# Substitutions in a minibinder against a Bradyrhizobium YCII-related protein

The starting design was an 80-residue minibinder that laid two helices against the strands and adjoining loops of its target, a YCII-related domain-containing protein from Bradyrhizobium. All structures here were predicted, and every verdict on binding was computed from them rather than measured.

Target: MAVLLVMDHTGDTRQHFDPNDSEQLAWANAHFNELTADGYTAAVRRSSGEAALIRTLDPTADETLFYPRLVGG

Starting design: SSIRKVYESMLEYLENASPEFLRENFEETMDKFEIVFEIAIKENADDPKAVKEYKKLLEELRKEARKIYERRMKALEESQ

Here is the predicted structure of the unmutated complex.
Amino acid sequence: MAVLLVMDHTGDTRQHFDPNDSEQLAWANAHFNELTADGYTAAVRRSSGEAALIRTLDPTADETLFYPRLVGG
Amino acid sequence: SSIRKVYESMLEYLENASPEFLRENFEETMDKFEIVFEIAIKENADDPKAVKEYKKLLEELRKEARKIYERRMKALEESQ
């Protein structure tokens, strides 16, 4: 199981999906695109320990973090 | 700045989480907050003033988050 974790002002929302199930993976891809279109930044922690911004869903990531986009300043 | 708004939101998140969630998840939550700052610093590596501000806010986040956690765990213990 993998999780999309959305951090917002009311708490975190955890939405689990099975990346080996084609329908759940399709849902996760659509939800990823919806969140990023809504202004969220998506990030993962790589196996190296490094945090990385991603622009498309990584189905091998156990956890994908979404948070509001930081405006340059 | 937008990073300061994110910082403030992170502290508010810790203030508003249930005591049980916070007890079980504080370290994991802080790791997620660290991810946000790691990416922000990397994306602004060419702006030394921004990097300095972001690193300073991360240090402040660590200190203030710990204070919130300790206060809330003490209150939870006194309520049980």

Helix 2 covered a hydrophobic patch that included target Leu5, Met7, Ala51, Leu65 and Tyr67, with salt bridges around its rim. Helix 1 met target Leu70 and Val71 near its beginning, and Gly11 and Asp12 further along. Each design was compared with the reference, meaning the best design up to that point.

1. E28K and T29D came together in helix 2. Glu28 had paired with target Arg14 while lying near target Glu63, and Thr29 had no stable contact. The result was a predicted gain, and this design became the reference. Lys28 made no lasting contact, but Asp29 took over the Arg14 salt bridge, despite nearby target Asp12. Moving the acid away from Glu63 may have helped, though neither substitution was tested alone.

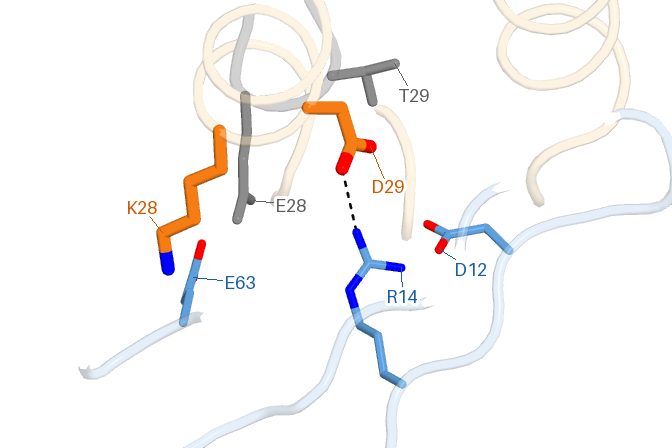
E28K and T29D, with old side chains gray, new ones orange, and target Asp12, Arg14 and Glu63 blue. Each close-up shows one of several predicted models, with close polar atoms joined by dashes; only those that persist from model to model count as bonds in the text.

2. I3A shortened a helix 1 residue resting on target Leu70, and A40P replaced a helix 2 alanine that grazed the same leucine. A predicted loss followed, and both were dropped. The binder could not be placed reliably, perhaps because hydrophobic contact was removed or because proline disturbed the helix.

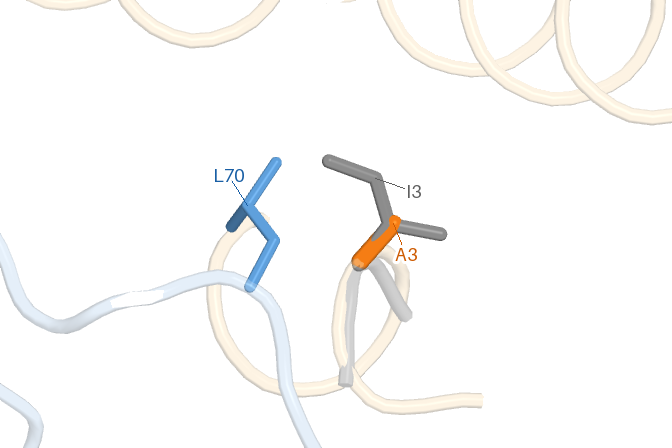
I3A beside target Leu70.

3. K5R exchanged basic residues at a helix 1 position with no persistent target contact. The prediction hardly moved, and Lys5 stayed. Arginine found no partner either.

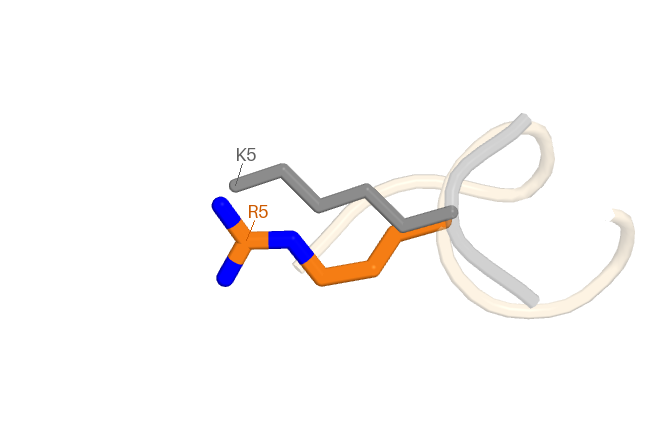
K5R, with no target residue near enough to draw.

4. F21D, V36F and K42Y all fell in helix 2. Phe21 had brushed target Arg14, Val36 had leaned on target Tyr67, and Lys42 had bonded to target Glu50 and the Ala51 backbone. The predicted loss was large, and the reference stood. No dependable binding mode emerged. Crowding at position 36 and removal of the lysine's salt bridge are both plausible causes.

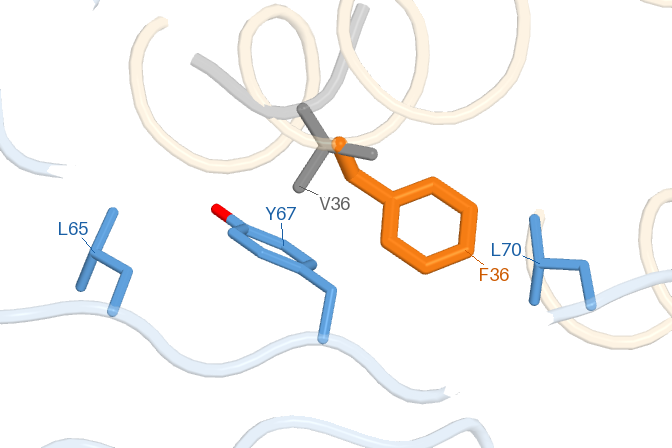
V36F with target Leu65, Tyr67 and Leu70.

5. I35T changed a helix 2 residue nestled against target Arg45, Ala51 and Leu65. It brought a large predicted loss and was rejected. The binder's placement became uncertain, probably because a hydroxyl is costly to bury among nonpolar groups.

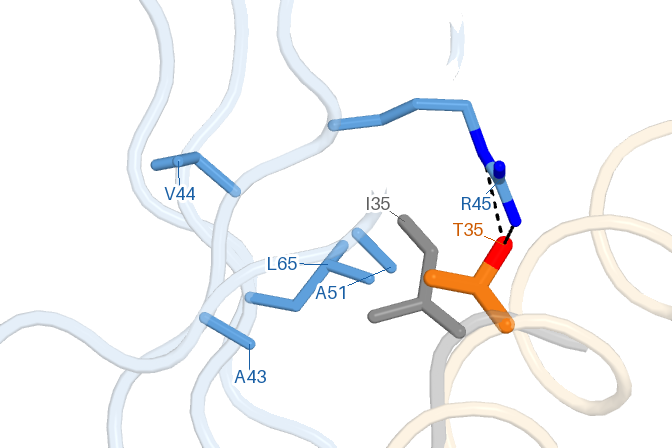
I35T among target Ala43, Arg45, Ala51 and Leu65.

6. K32R replaced the helix 2 lysine that lay across target Leu5 and Leu65 and paired with Glu63. This gave a predicted gain and was carried forward. Arginine kept those partners and remained near the like-charged target Arg14, while binder Ser2 lost its packing against target Val71. The contacts alone do not explain the gain, though the broad guanidinium group may pair better with Glu63.

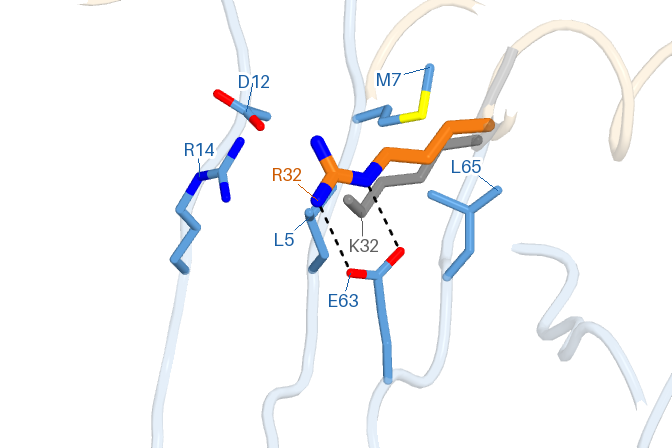
K32R with target Leu5, Arg14, Glu63 and Leu65.

7. E12M, F21K and V36I were combined. Glu12 in helix 1 had no regular partner, Phe21 skimmed target Asp12 and Arg14, and Val36 touched target Tyr67. With a predicted gain, all three entered the reference. Met12 and Lys21 made no stable contacts, whereas Ile36 reached target Leu65 as well as Tyr67, and binder Tyr13 picked up target Met7. Fuller packing at position 36 seemed the likeliest cause, although this design did not isolate it.

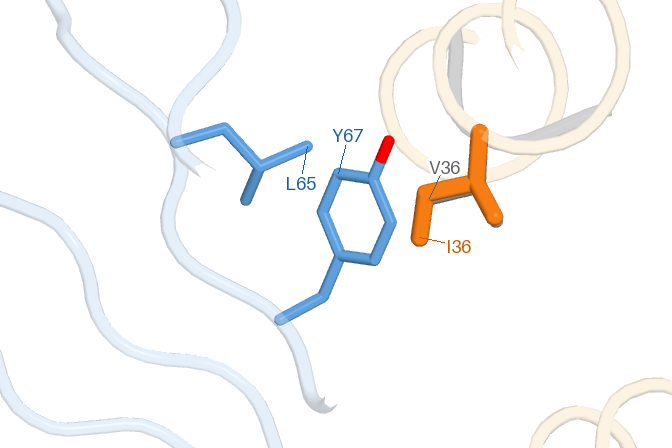
V36I with target Leu65 and Tyr67.

8. V6L, K21F and I39M involved both helices. Val6 had sat on target Leu70, Lys21 had been free, and Ile39 had fitted against target Ala43, Ala51, Ala52 and Leu53. The set was discarded after a large predicted loss. Leu6 shifted to target Asp8 and Pro68, Phe21 met Arg14, and Met39 lost Ala43. Binder Ser9 and Glu43 gained contacts with target His9 and Leu53, respectively. The larger side chains may have pushed the helices out of their earlier fit.

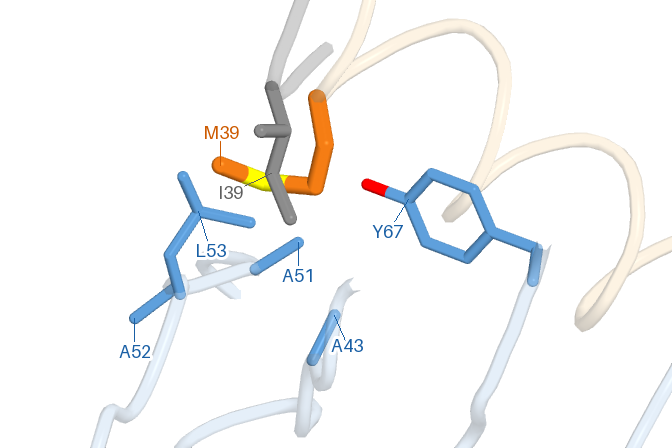
I39M among target Ala43, Ala51, Ala52 and Leu53.

9. E38D shortened the helix 2 acid that formed a salt bridge with target Arg45 and lay against Ala51. A large predicted loss resulted, so Glu38 remained. Aspartate scarcely reached either partner, suggesting that the charge needed glutamate's extra methylene to be useful.

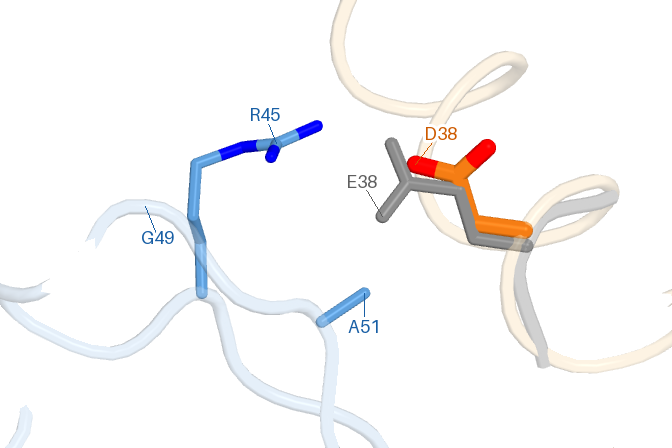
E38D with target Arg45, Gly49 and Ala51.

10. S1W altered the binder's N-terminal loop residue, which had no settled contact. The outcome was a large predicted loss, and serine was retained. Trp1 lay against target His9 and Pro68 and formed a backbone hydrogen bond with Val71. These added contacts leave the loss unexplained.

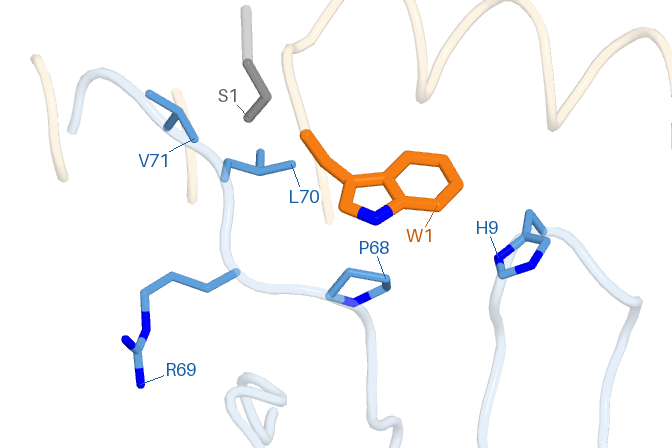
S1W near target His9, Pro68 and Val71.

11. Y13F removed the hydroxyl from a helix 1 tyrosine that covered target Met7, Gly11 and Asp12 and hydrogen-bonded to Asp12. A predicted gain made this the reference. Phe13 preserved the packing without the hydrogen bond, so that bond may not have repaid the cost of stripping water from the hydroxyl.

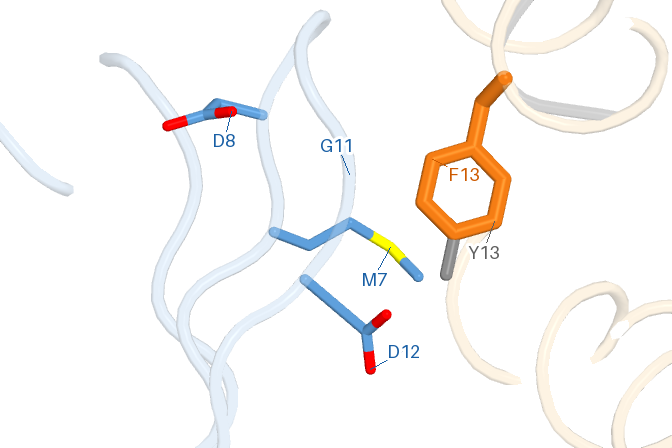
Y13F with target Met7, Gly11 and Asp12.

12. F13L, F33H and I36L replaced that same ring, a helix 2 ring resting on target Met7, and the isoleucine spanning target Leu65 and Tyr67. Together they produced a large predicted loss, and none was kept. Leu13 lost steady contact, His33 only grazed Met7, and Leu36 held Tyr67 alone. Binder Ile39 also left target Ala43. Thinner hydrophobic packing was the likely cause, but the blame cannot be apportioned.

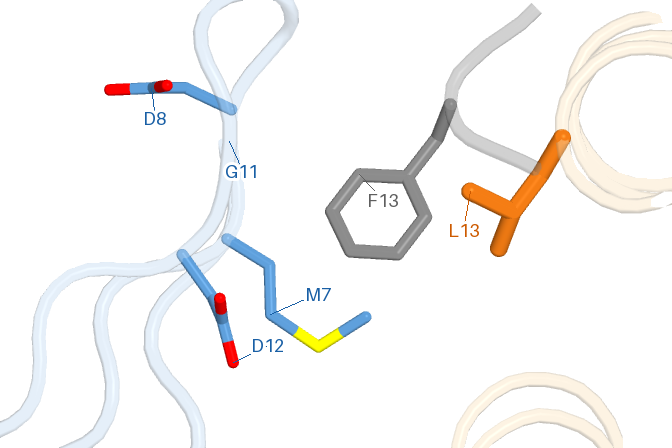
F13L with target Met7, Gly11 and Asp12.

13. F33W enlarged the helix 2 ring on target Met7. Phe33 stayed, as the design showed a large predicted loss. Trp33 still touched Met7, but binder Phe13 lost both Met7 and Asp12, while binder Glu43 settled against target Leu53. The indole probably displaced its aromatic neighbour.

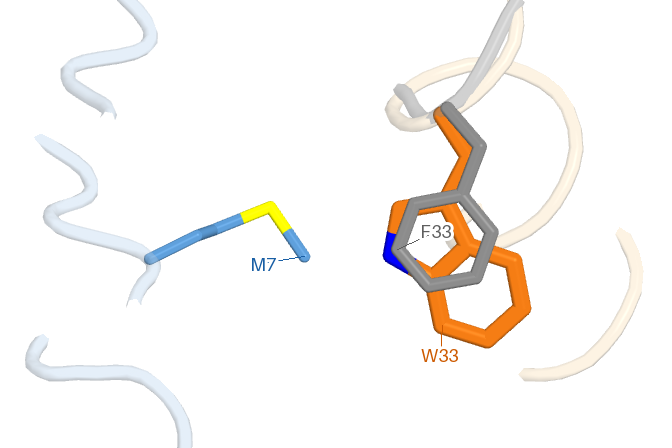
F33W beside target Met7.

14. I35V trimmed the side chain lying against target Arg45, Ala51 and Leu65. The prediction was essentially unchanged, and the reference kept Ile35. Valine gave up Leu65 but held the others. Since valine and threonine are similar in shape, the predicted loss with I35T probably reflected polarity more than size.

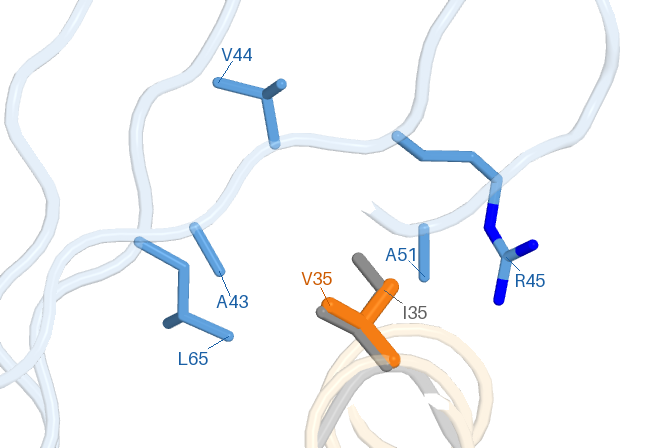
I35V among target Ala43, Arg45, Ala51 and Leu65.

15. R32A was paired with E43Q in helix 2. Arg32 had stretched over target Leu5, Met7 and Leu65 and bridged to Glu63, whereas Glu43 only brushed target Leu53. A large predicted loss ruled the pair out. Ala32 retained just Leu65, and Gln43 behaved much like glutamate. Binder Asp29 regained a lapsed salt bridge with target Arg14, but binder Ile39 lost target Ala43. Removing the arginine probably mattered most, though it was not tested separately.

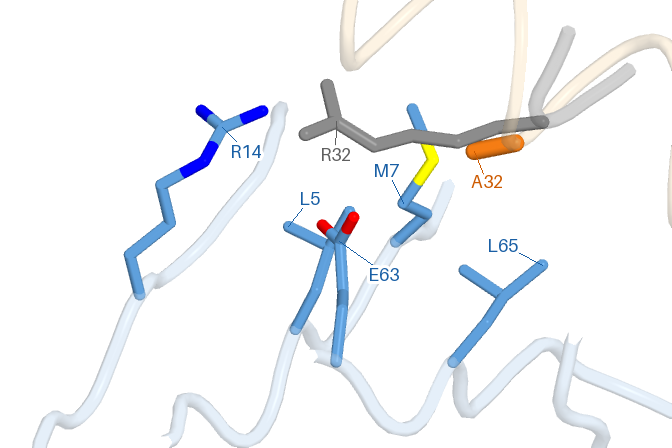
R32A with target Leu5, Met7, Glu63 and Leu65.

16. I36V restored the original residue where isoleucine touched target Leu65 and Tyr67. This caused a large predicted loss, so Ile36 remained. Valine reached only Tyr67, and binder Ile39 again slipped off target Ala43. The single reversal supported the idea that isoleucine's extra carbon had contributed to design 7.

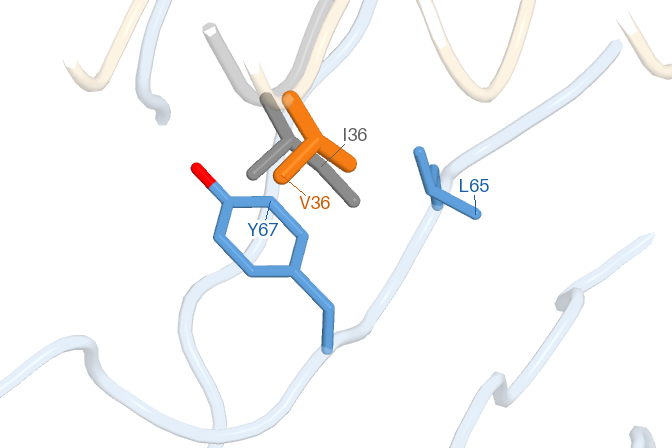
I36V with target Leu65 and Tyr67.

17. S2P replaced the serine at the start of helix 1 that hydrogen-bonded to the backbone of target Val71. Neither a clear gain nor a clear loss was predicted, and Ser2 stayed. Proline rested against target Val71 and Gly72, perhaps compensating for the missing bond at a place where helices tolerate it well.

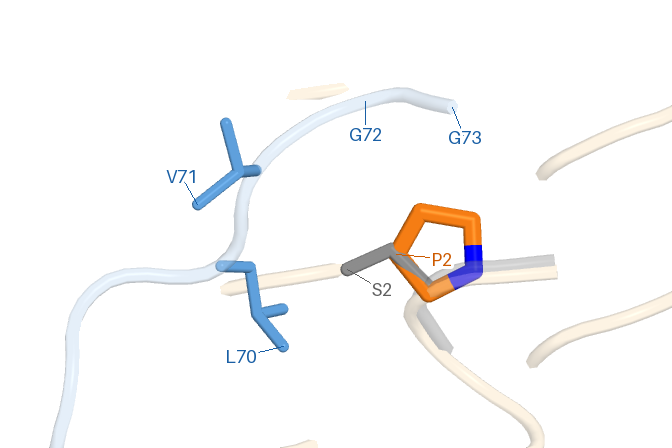
S2P near target Leu70, Val71, Gly72 and Gly73.

The best overall was design 11, carrying E12M, Y13F, F21K, E28K, T29D, K32R and V36I. It represented a large predicted gain over the start, and its interface was modelled with confidence.

Final design: SSIRKVYESMLMFLENASPEKLRENFEKDMDRFEIIFEIAIKENADDPKAVKEYKKLLEELRKEARKIYERRMKALEESQ

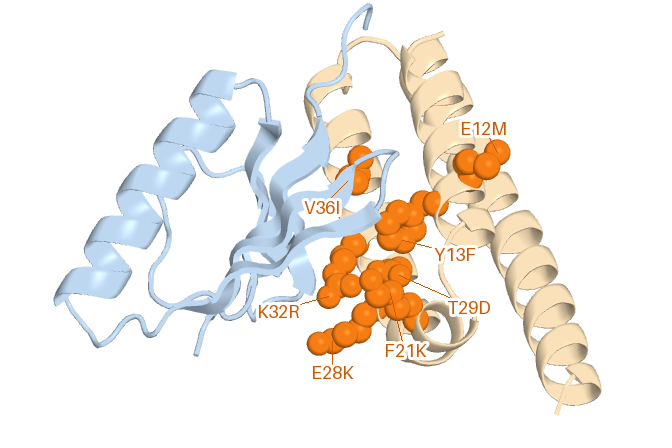
The final complex, with the target pale blue, the binder pale orange, and side chains that differ from the start as orange spheres.

Against this target, the predictions favor a closely fitted hydrophobic face on helix 2. That means Ile36 across target Leu65 and Tyr67, and isoleucine or valine at binder position 35. Ile39 fills out this face against target Ala43 and Ala51 to Leu53, though it was never varied alone. Around target Met7, they favor phenylalanine at both binder positions 13 and 33.

At the rim they favor long charged side chains, with Arg32 reaching target Glu63 and Glu38 reaching target Arg45. The best design also kept salt bridges from Asp31 to target Arg45 and from Lys42 to target Glu50, with Val6 and Ser2 against target Leu70 and Val71. The changes to avoid are a polar residue at binder position 35, shorter side chains at 36 or 38, and tryptophan at 1 or 33. Extra contacts alone were no guarantee of better predicted binding.